# Designing an antibody Fv against a Verrucomicrobiales S1-like domain-containing protein

Target, an S1-like domain-containing protein from Verrucomicrobiales: MFDDPPVRTIATIEKPVGPNLYHAALPNGKIVIAHLSKPLLEEQTTFEAGQQVHVELTPYDFDTARIMRLA

Starting Fv, with heavy and light chains each numbered sequentially: VH: QVQLKQSGPGLVQPSQSLSITCTVSGFSLTDYNIHWVRQSPGKGLEWLGVIRDDGRAFYNTPFTSRLSINKDNSKSQVFFKMNSLQSNDTAIYYCARKDPLEGGDFLYWGQGTLVTVSA VL: DILLTQSPVILSVSPGERVSFSCRASQSVENVLHWYQQRTNGSPRLLIKYASVSVSGIPSRFSGSGSGTDFTLSINSVESEDIADYYCQQTLEGPFTFGAGTKLELK

Computed backbone of the complex, before any changes:
Amino acid sequence: MFDDPPVRTIATIEKPVGPNLYHAALPNGKIVIAHLSKPLLEEQTTFEAGQQVHVELTPYDFDTARIMRLA
Amino acid sequence: QVQLKQSGPGLVQPSQSLSITCTVSGFSLTDYNIHWVRQSPGKGLEWLGVIRDDGRAFYNTPFTSRLSINKDNSKSQVFFKMNSLQSNDTAIYYCARKDPLEGGDFLYWGQGTLVTVSA
Amino acid sequence: DILLTQSPVILSVSPGERVSFSCRASQSVENVLHWYQQRTNGSPRLLIKYASVSVSGIPSRFSGSGSGTDFTLSINSVESEDIADYYCQQTLEGPFTFGAGTKLELK
């Protein structure tokens, strides 16, 4: 169950909502909280509204996205 | 306003089943996941599982054989059932919801249901 | 499972003092670490999300810091209403796990 592969998709950044946190829209229009993966945290990467990013979500909690990289 | 209200038994005999209903208001179960957490003297706060907005349930490994979580979206109710209770299952059981737009983990909690398994 | 170790077990303080709570993870949880307060007979109350992000309605005296494996919750001037148990939680990976808590009490 927890060893299942993550769900991978592309989300659109809507706005920052705190340090290293964003609202992002999934392809179906659902807005989720999106946080930076470890490499992006270490690089202090920031994103702007409208940018598309690759995200990973867990199947058991499908409302929080981990941002992997710019799409 | 978001509320989670819990029901269920206070005293359970060994090997019996536990049933708790979490009734929600201020949101639809078709839009949010509901998680279950218990708090016991032996293991503290322990995540038990989740029922997703789409109705799929996921359970923490120790509970997969005896825990089931179901819901009725039209009644705004989530049903927690755990079988084969023993004394170390004595705990306060909570239902909880995240707020995806505010982030973080469990922002909203039920009031808790104290379950005592008699020795 | 990711183990969260909280220290100390008990903090005894006078009102107005600054206190800090430690949470250490057995492996990196990035910044996906949250802090809760639980008063006697109450449900847990979310204080800080994602290590350092304030939650609406929580007094500004609460702050959080850290990333990776080492995290701190601070109260810059303790008030009597802050007497409670404090827990950290990670939600980077399932199963979600909590620390064992730190009890804050008045001298």

None of these antibodies has been made or assayed, so all structures and binding effects are predictions.

## Round 1

In the starting design, our first reference, heavy Arg52 hydrogen-bonds to the backbone of target Pro59 and touches Tyr60. Heavy Phe58 covers target Met1, Pro59 and Tyr60, and light Pro95 meets target Phe2. What follows from mutating heavy arginine 52 to methionine, heavy phenylalanine 58 to tryptophan and light proline 95 to phenylalanine?

Result: Predicted affinity decreases sharply. Heavy Met52 touches target Tyr60 and Phe62 but loses the hydrogen bond, while heavy Trp58 trades target Met1 and Pro59 for Phe2 and Asp4. Both the missing bond and the added bulk may contribute.

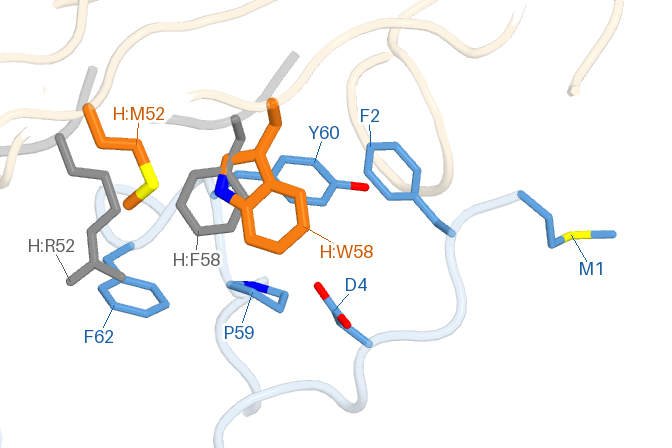
Heavy phenylalanine 58 to tryptophan and arginine 52 to methionine near target Pro59 and Tyr60, with old side chains gray, new ones orange and target residues blue. In every panel, a dashed line is a polar contact in that particular model; the text goes by what most predictions agree on, which may be fewer bonds.

## Round 2

Light Asn31 rests against target Leu41, and light Leu92 grazes target His35 and Arg66. What happens on changing light asparagine 31 to methionine and leucine 92 to phenylalanine?

Result: The variant scores about level with the reference, which stays. Light Met31 reaches target Asn20, Leu21, His35 and Leu41, and light Phe92 lies against target Arg66. Extra nonpolar contact here apparently brings little.

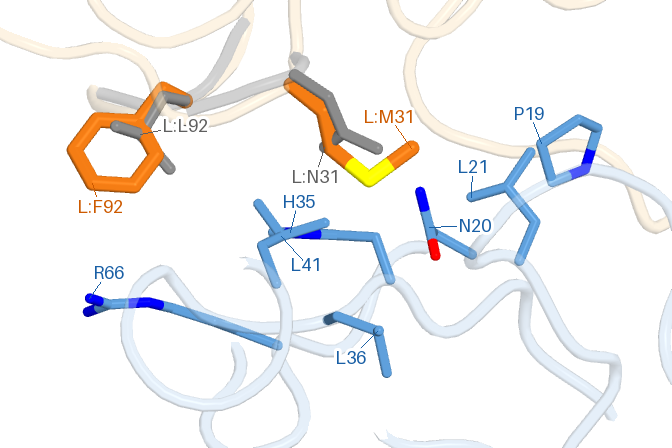
Light asparagine 31 to methionine and leucine 92 to phenylalanine near target His35, Leu41 and Arg66.

## Round 3

Heavy Asn33 skims the target's Tyr60–Asp63 loop, heavy Val50 its Tyr60, and heavy Tyr59 its Met1 and Phe2. How does the design respond to heavy asparagine 33 to glutamate, valine 50 to tyrosine and tyrosine 59 to methionine?

Result: It scores far below the reference. Heavy Glu33 and Tyr50 both hydrogen-bond to the loop's backbone, but the glutamate sits close to target Asp61 and Asp63. Charge repulsion plausibly outweighs the new bonds.

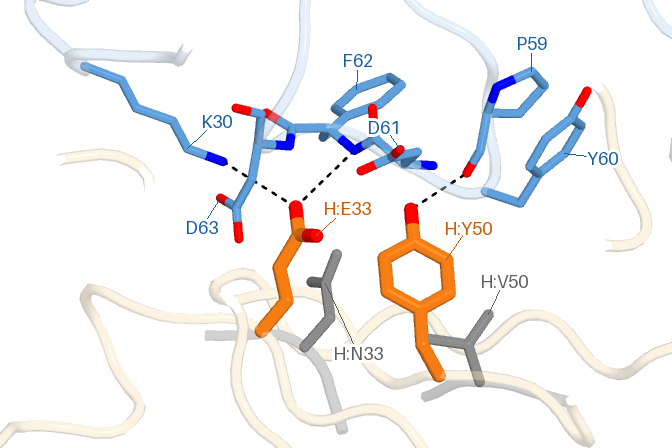
Heavy asparagine 33 to glutamate and valine 50 to tyrosine beside target Tyr60, Asp61 and Asp63.

## Round 4

Light Tyr50 lies against target Leu21 and His35, and light Phe96 against target Tyr60 and Asp61. What is the effect of light tyrosine 50 to arginine with phenylalanine 96 to histidine?

Result: The pair is expected to reduce affinity greatly. No reliable bound arrangement emerges, so contacts cannot explain the loss.

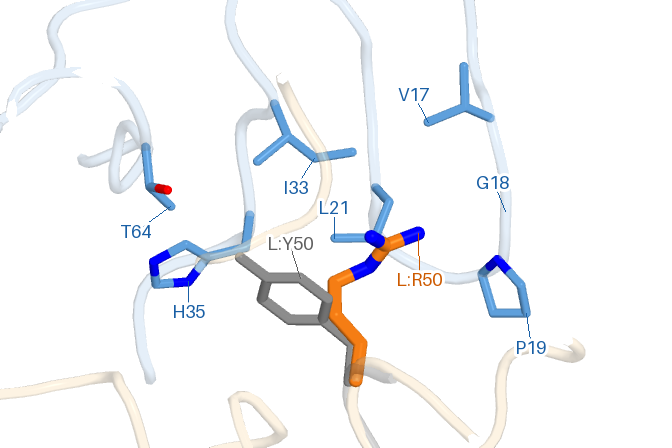
Light tyrosine 50 to arginine, overlaid on the earlier design's pose, near target Leu21, Ile33 and His35.

## Round 5

Heavy Lys98 in CDR-H3 forms salt bridges with target Asp61 and Asp63 and a hydrogen bond with Thr64. The backbone of light Gly94 bonds to target Tyr60. What comes of heavy lysine 98 to glycine with light glycine 94 to leucine?

Result: Predicted affinity decreases steeply. The complex cannot be modelled with confidence, leaving the cause open, although adding or removing glycine can reshape a loop.

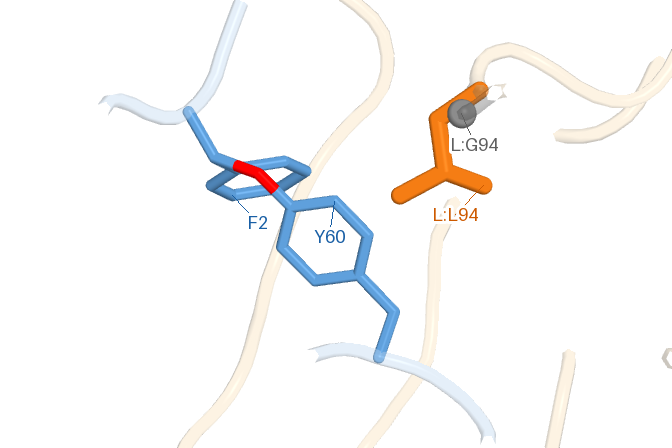
Light glycine 94 to leucine with target Phe2 and Tyr60.

## Round 6

Heavy Leu101 touches target Ile31 and bonds through its backbone to target His23. Light Phe96 contacts target Tyr60 and Asp61. How do heavy leucine 101 to valine and light phenylalanine 96 to tryptophan fare?

Result: The variant scores above the reference and replaces it. Both new residues keep the same partners, while heavy Lys98 loses its salt bridge to target Asp63. A snugger fit is possible, but the contacts show no clear reason for the gain.

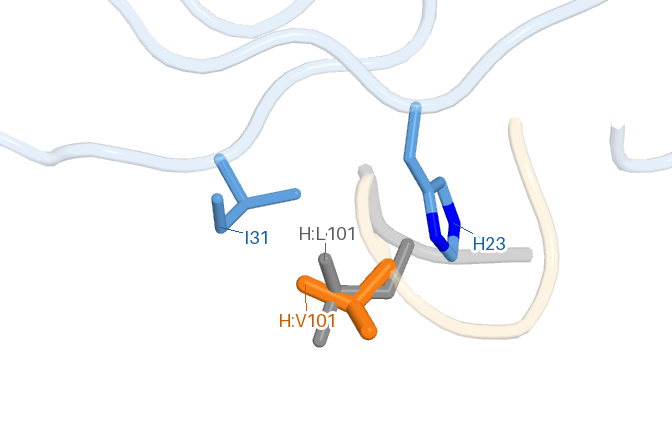
Heavy leucine 101 to valine beside target His23 and Ile31.

## Round 7

Heavy Lys98 now pairs with target Asp61 and bonds to Thr64, while light Val32 leans on target His35. What do heavy lysine 98 to isoleucine and light valine 32 to asparagine do?

Result: Together they are expected to reduce affinity substantially. Heavy Ile98 only brushes target Asp63, and light Asn32 touches and hydrogen-bonds to target His35. The cost could come from partly burying a polar amide, from losing the charge pair in this setting, or from both.

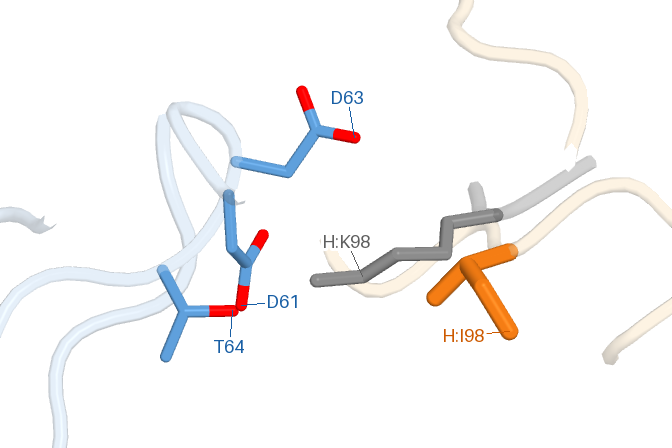
Heavy lysine 98 to isoleucine near target Asp61, Asp63 and Thr64.

## Round 8

Light Glu30 contacts target Ser37, Lys38 and Leu41, bonds to the Lys38 backbone and forms a salt bridge with Arg66. Light Asn31 touches target Leu41, and light Leu92 grazes target His35 and Arg66. What about light glutamate 30 to leucine, asparagine 31 to glutamine and leucine 92 to asparagine?

Result: Predicted affinity increases, and all three mutations enter the reference. Light Leu30 keeps the packing without the polar bonds, light Gln31 bonds to the backbone of target Pro19, and light Asn92 bonds to target Arg66 through both backbone and side chain. The combination may work by putting a nonpolar residue beside target Leu41 while giving Arg66 a new polar partner.

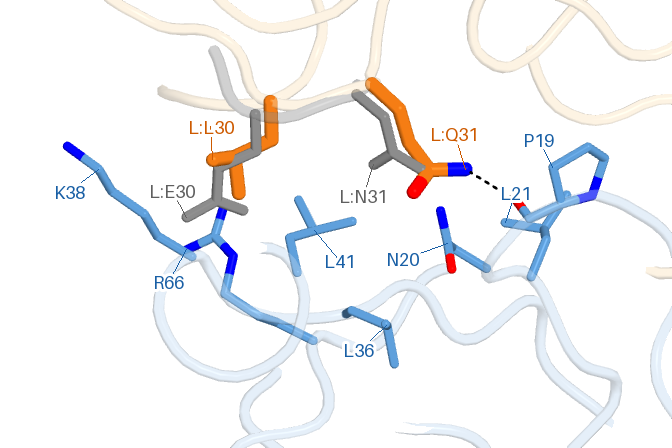
Light glutamate 30 to leucine and asparagine 31 to glutamine near target Pro19, Lys38, Leu41 and Arg66.

## Round 9

Neither heavy Tyr32 in CDR-H1 nor light Lys49 in the framework has lasting contact with the target. What follows from heavy tyrosine 32 to asparagine and light lysine 49 to serine?

Result: The mutations are expected to enhance affinity, and both carry forward. Neither new residue engages the target, so the effect is probably indirect. Heavy Asn33 gains a hydrogen bond to target Asp63 and heavy Pro100 settles against target Ile33, though heavy Lys98 loses its bond to target Thr64.

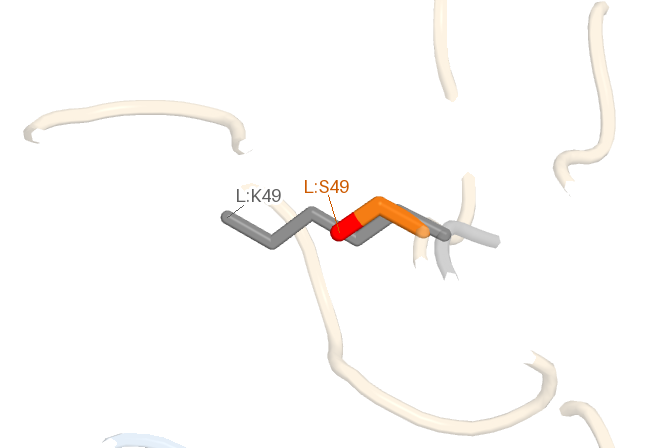
Light lysine 49 to serine, with no target residue near enough to draw.

## Round 10

Light Gln31 bonds to the backbone of target Pro19, and light Tyr50 spans target Leu21, Ile33 and His35. How does the design take light glutamine 31 to lysine and tyrosine 50 to threonine?

Result: It scores far below the reference. Light Lys31 touches target Asn20 but lacks the backbone bond, and light Thr50 retains only target Leu21. Threonine seems too small to cover this strand surface, though either mutation could be costly.

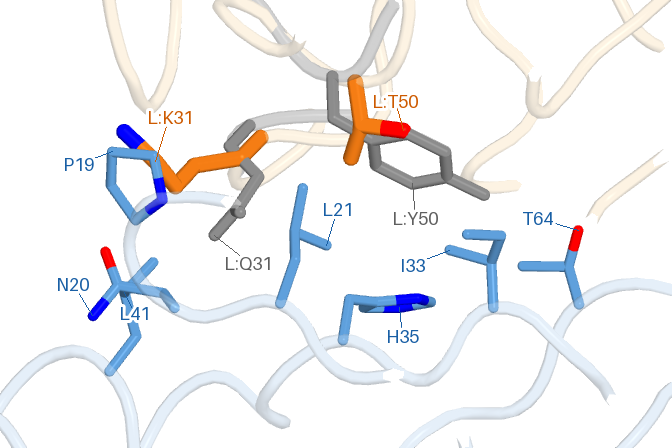
Light glutamine 31 to lysine and tyrosine 50 to threonine near target Pro19, Leu21, Ile33 and His35.

## Round 11

Heavy Asp53 has no stable target partner, while light Val32 touches target His35. What happens with heavy aspartate 53 to leucine and light valine 32 to alanine?

Result: Predicted affinity decreases. Heavy Leu53 scarcely reaches target Phe62, and neither light Ala32 nor light Tyr50 holds against target His35. Looser packing around that histidine is a likely cause, along with the lost bond from heavy Asn33 to target Asp63.

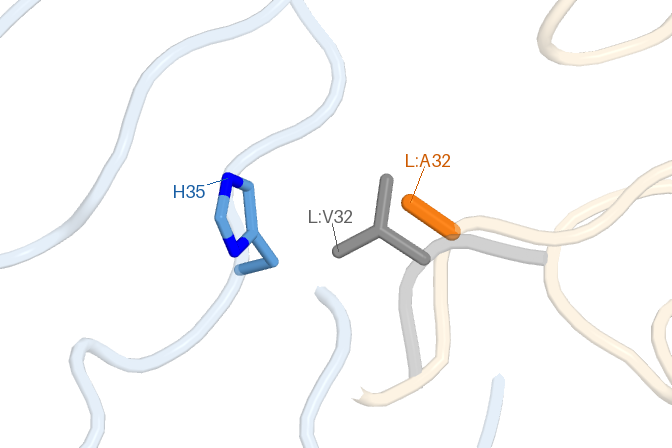
Light valine 32 to alanine beside target His35.

## Round 12

Heavy Lys98 pairs with target Asp61 and touches Asp63. Light Val32 meets target His35, and light Trp96 covers target Tyr60 and Asp61. What is the effect of heavy lysine 98 to aspartate, light valine 32 to isoleucine and light tryptophan 96 to tyrosine?

Result: The set is expected to reduce affinity severely. Light Ile32 still meets target His35, and light Tyr96 bonds to target Asp61. However, heavy Asp98 faces both target aspartates and heavy Asp105 also lies near target Asp61, suggesting repulsion as in round 3.

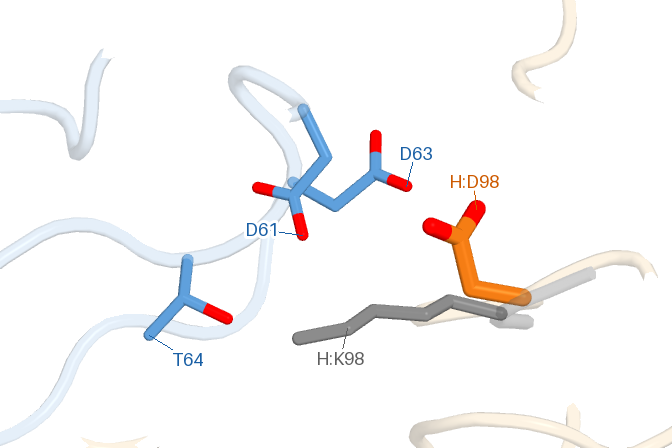
Heavy lysine 98 to aspartate near target Asp61, Asp63 and Thr64.

## Round 13

Heavy Arg52 bonds to target Pro59 and touches Phe62, heavy Phe58 covers target Met1, Pro59 and Tyr60, and light Leu30 meets target Lys38 and Leu41. How do heavy arginine 52 to lysine, heavy phenylalanine 58 to tryptophan and light leucine 30 to methionine compare?

Result: This variant scores below the reference. All three positions keep their partners, so the contacts leave the decline unexplained. Heavy Trp58 also features in round 1, but neither round isolates it.

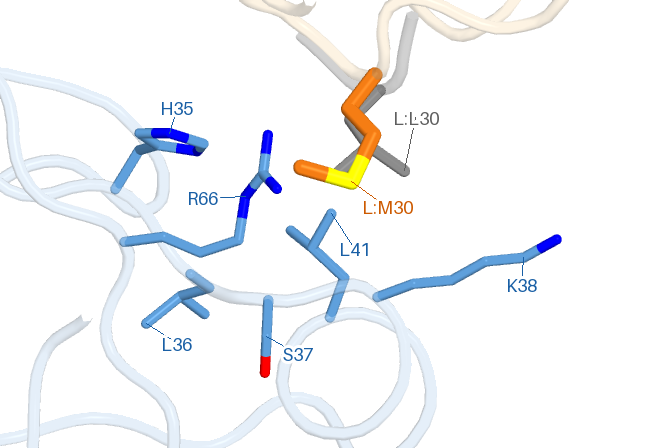
Light leucine 30 to methionine near target Ser37, Lys38 and Leu41.

## Round 14

Heavy Phe58 sits on target Met1, Pro59 and Tyr60, heavy Lys98 pairs with target Asp61, and light Gln31 bonds to target Pro19. What comes of heavy phenylalanine 58 to threonine, heavy lysine 98 to asparagine and light glutamine 31 to asparagine?

Result: Predicted affinity decreases markedly. Heavy Thr58 loses target Pro59, heavy Asn98 exchanges the salt bridge for a hydrogen bond to target Asp63, and light Asn31 loses its bond to target Pro19. Each side chain is smaller, so lost reach may be the common problem.

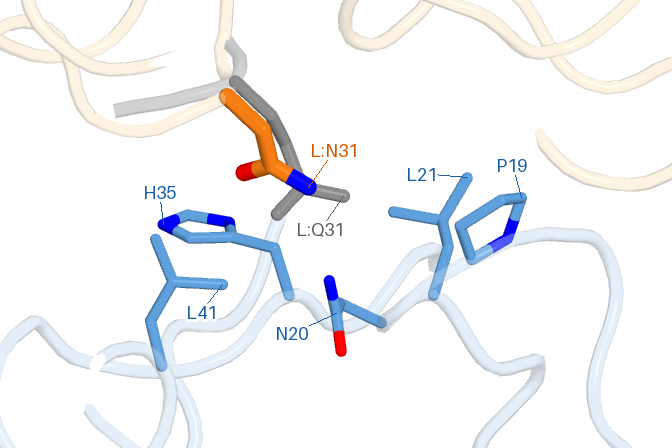
Light glutamine 31 to asparagine near target Pro19, Asn20 and His35.

## Round 15

Heavy Tyr59 grazes target Met1, light Tyr50 spans target Leu21, Ile33 and His35, and light Gly94 skims target Phe2 and Tyr60. What about heavy tyrosine 59 to histidine, light tyrosine 50 to histidine and light glycine 94 to lysine?

Result: These mutations are expected to reduce affinity. Light Lys94 rests on target Tyr60, but light His50 misses target His35, and heavy His59 has no lasting contact. Packing on target Met1 and Phe2 also thins, so the cost may be spread across both patches.

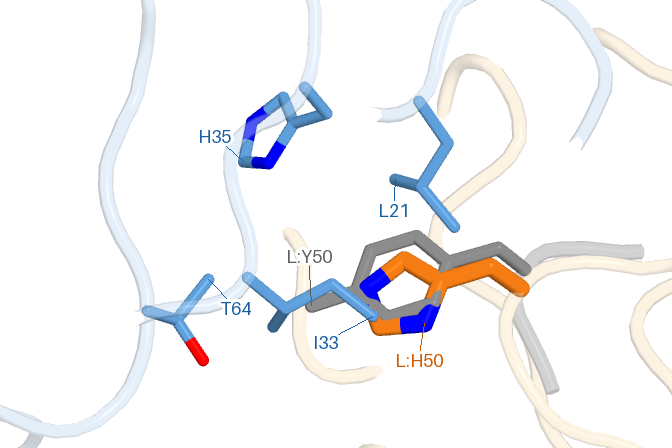
Light tyrosine 50 to histidine beside target Leu21, Ile33 and His35.

## Round 16

Light Leu30 touches target Lys38 and Leu41, light Gln31 bonds to target Pro19, and light Trp96 covers target Tyr60 and Asp61. What follows from light leucine 30 to glutamate, glutamine 31 to asparagine and tryptophan 96 to tyrosine?

Result: The design scores below the reference. Light Glu30 regains its salt bridge with target Arg66 and light Tyr96 bonds to target Asp61, but light Asn31 makes only glancing contacts. The added polar bonds may not repay the cost of shedding water and losing the bond to target Pro19.

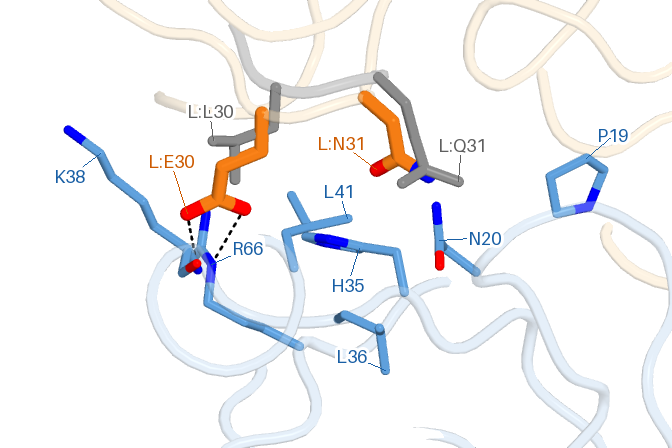
Light leucine 30 to glutamate and glutamine 31 to asparagine near target Pro19, Lys38 and Arg66.

## Round 17

Heavy Lys98 pairs with target Asp61 and touches Asp63, while heavy Val101 contacts target His23 and Ile31. What do heavy lysine 98 to isoleucine and valine 101 to leucine do?

Result: Predicted affinity is essentially unchanged, and the reference stays. Heavy Ile98 lies against target Asp63, heavy Leu101 keeps target Ile31, and light Gly94 regains its backbone bond to target Tyr60. The salt bridge thus appears dispensable here, which suggests that the loss in round 7 owes something to light Asn32 or to the different surrounding sequence.

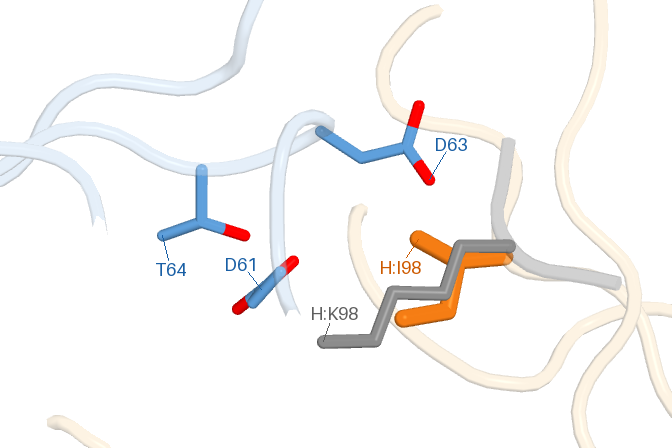
Heavy lysine 98 to isoleucine with target Asp61, Asp63 and Thr64.

## What this target wants

The best design is the reference from round 9, which scores far above the start. Its new residues are heavy Asn32 and Val101 and light Leu30, Gln31, Ser49, Asn92 and Trp96.

Final sequence: VH: QVQLKQSGPGLVQPSQSLSITCTVSGFSLTDNNIHWVRQSPGKGLEWLGVIRDDGRAFYNTPFTSRLSINKDNSKSQVFFKMNSLQSNDTAIYYCARKDPVEGGDFLYWGQGTLVTVSA VL: DILLTQSPVILSVSPGERVSFSCRASQSVLQVLHWYQQRTNGSPRLLISYASVSVSGIPSRFSGSGSGTDFTLSINSVESEDIADYYCQQTNEGPWTFGAGTKLELK

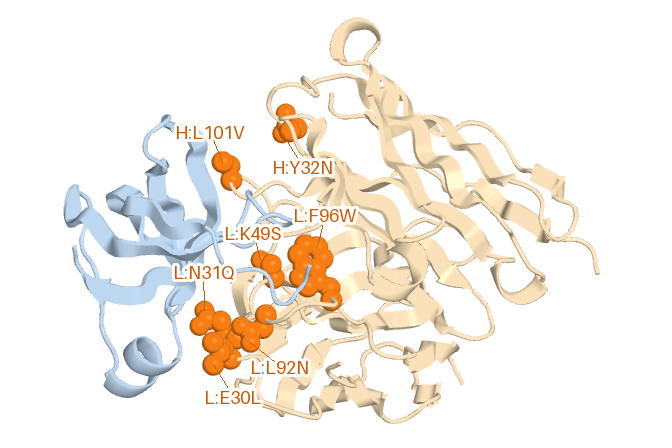
The final complex, with the target pale blue, the binder pale orange and side chains that differ from the start as orange spheres.

Around the target's Pro59–Asp63 loop and N-terminus, the predictions favor aromatic packing from heavy Trp47, heavy Phe58 and light Trp96, with hydrogen bonds from heavy Asn33 and Arg52. Heavy Lys98 complements the acidic loop, although isoleucine is tolerated in one combination.

On the target's strands, they favor compact nonpolar residues at heavy Pro100 and Val101, a broad ring at light Tyr50, and light Val32 against target His35. Nearby, they prefer nonpolar light Leu30 beside target Leu41, with the neutral amides of light Gln31 and Asn92 bonding to target Pro19 and Arg66 respectively.

Because every round combines mutations, these preferences are inferences. The predictions argue against acidic residues at heavy 33 or 98, smaller side chains at light 32 or 50, and giving up snug packing merely to add hydrogen bonds.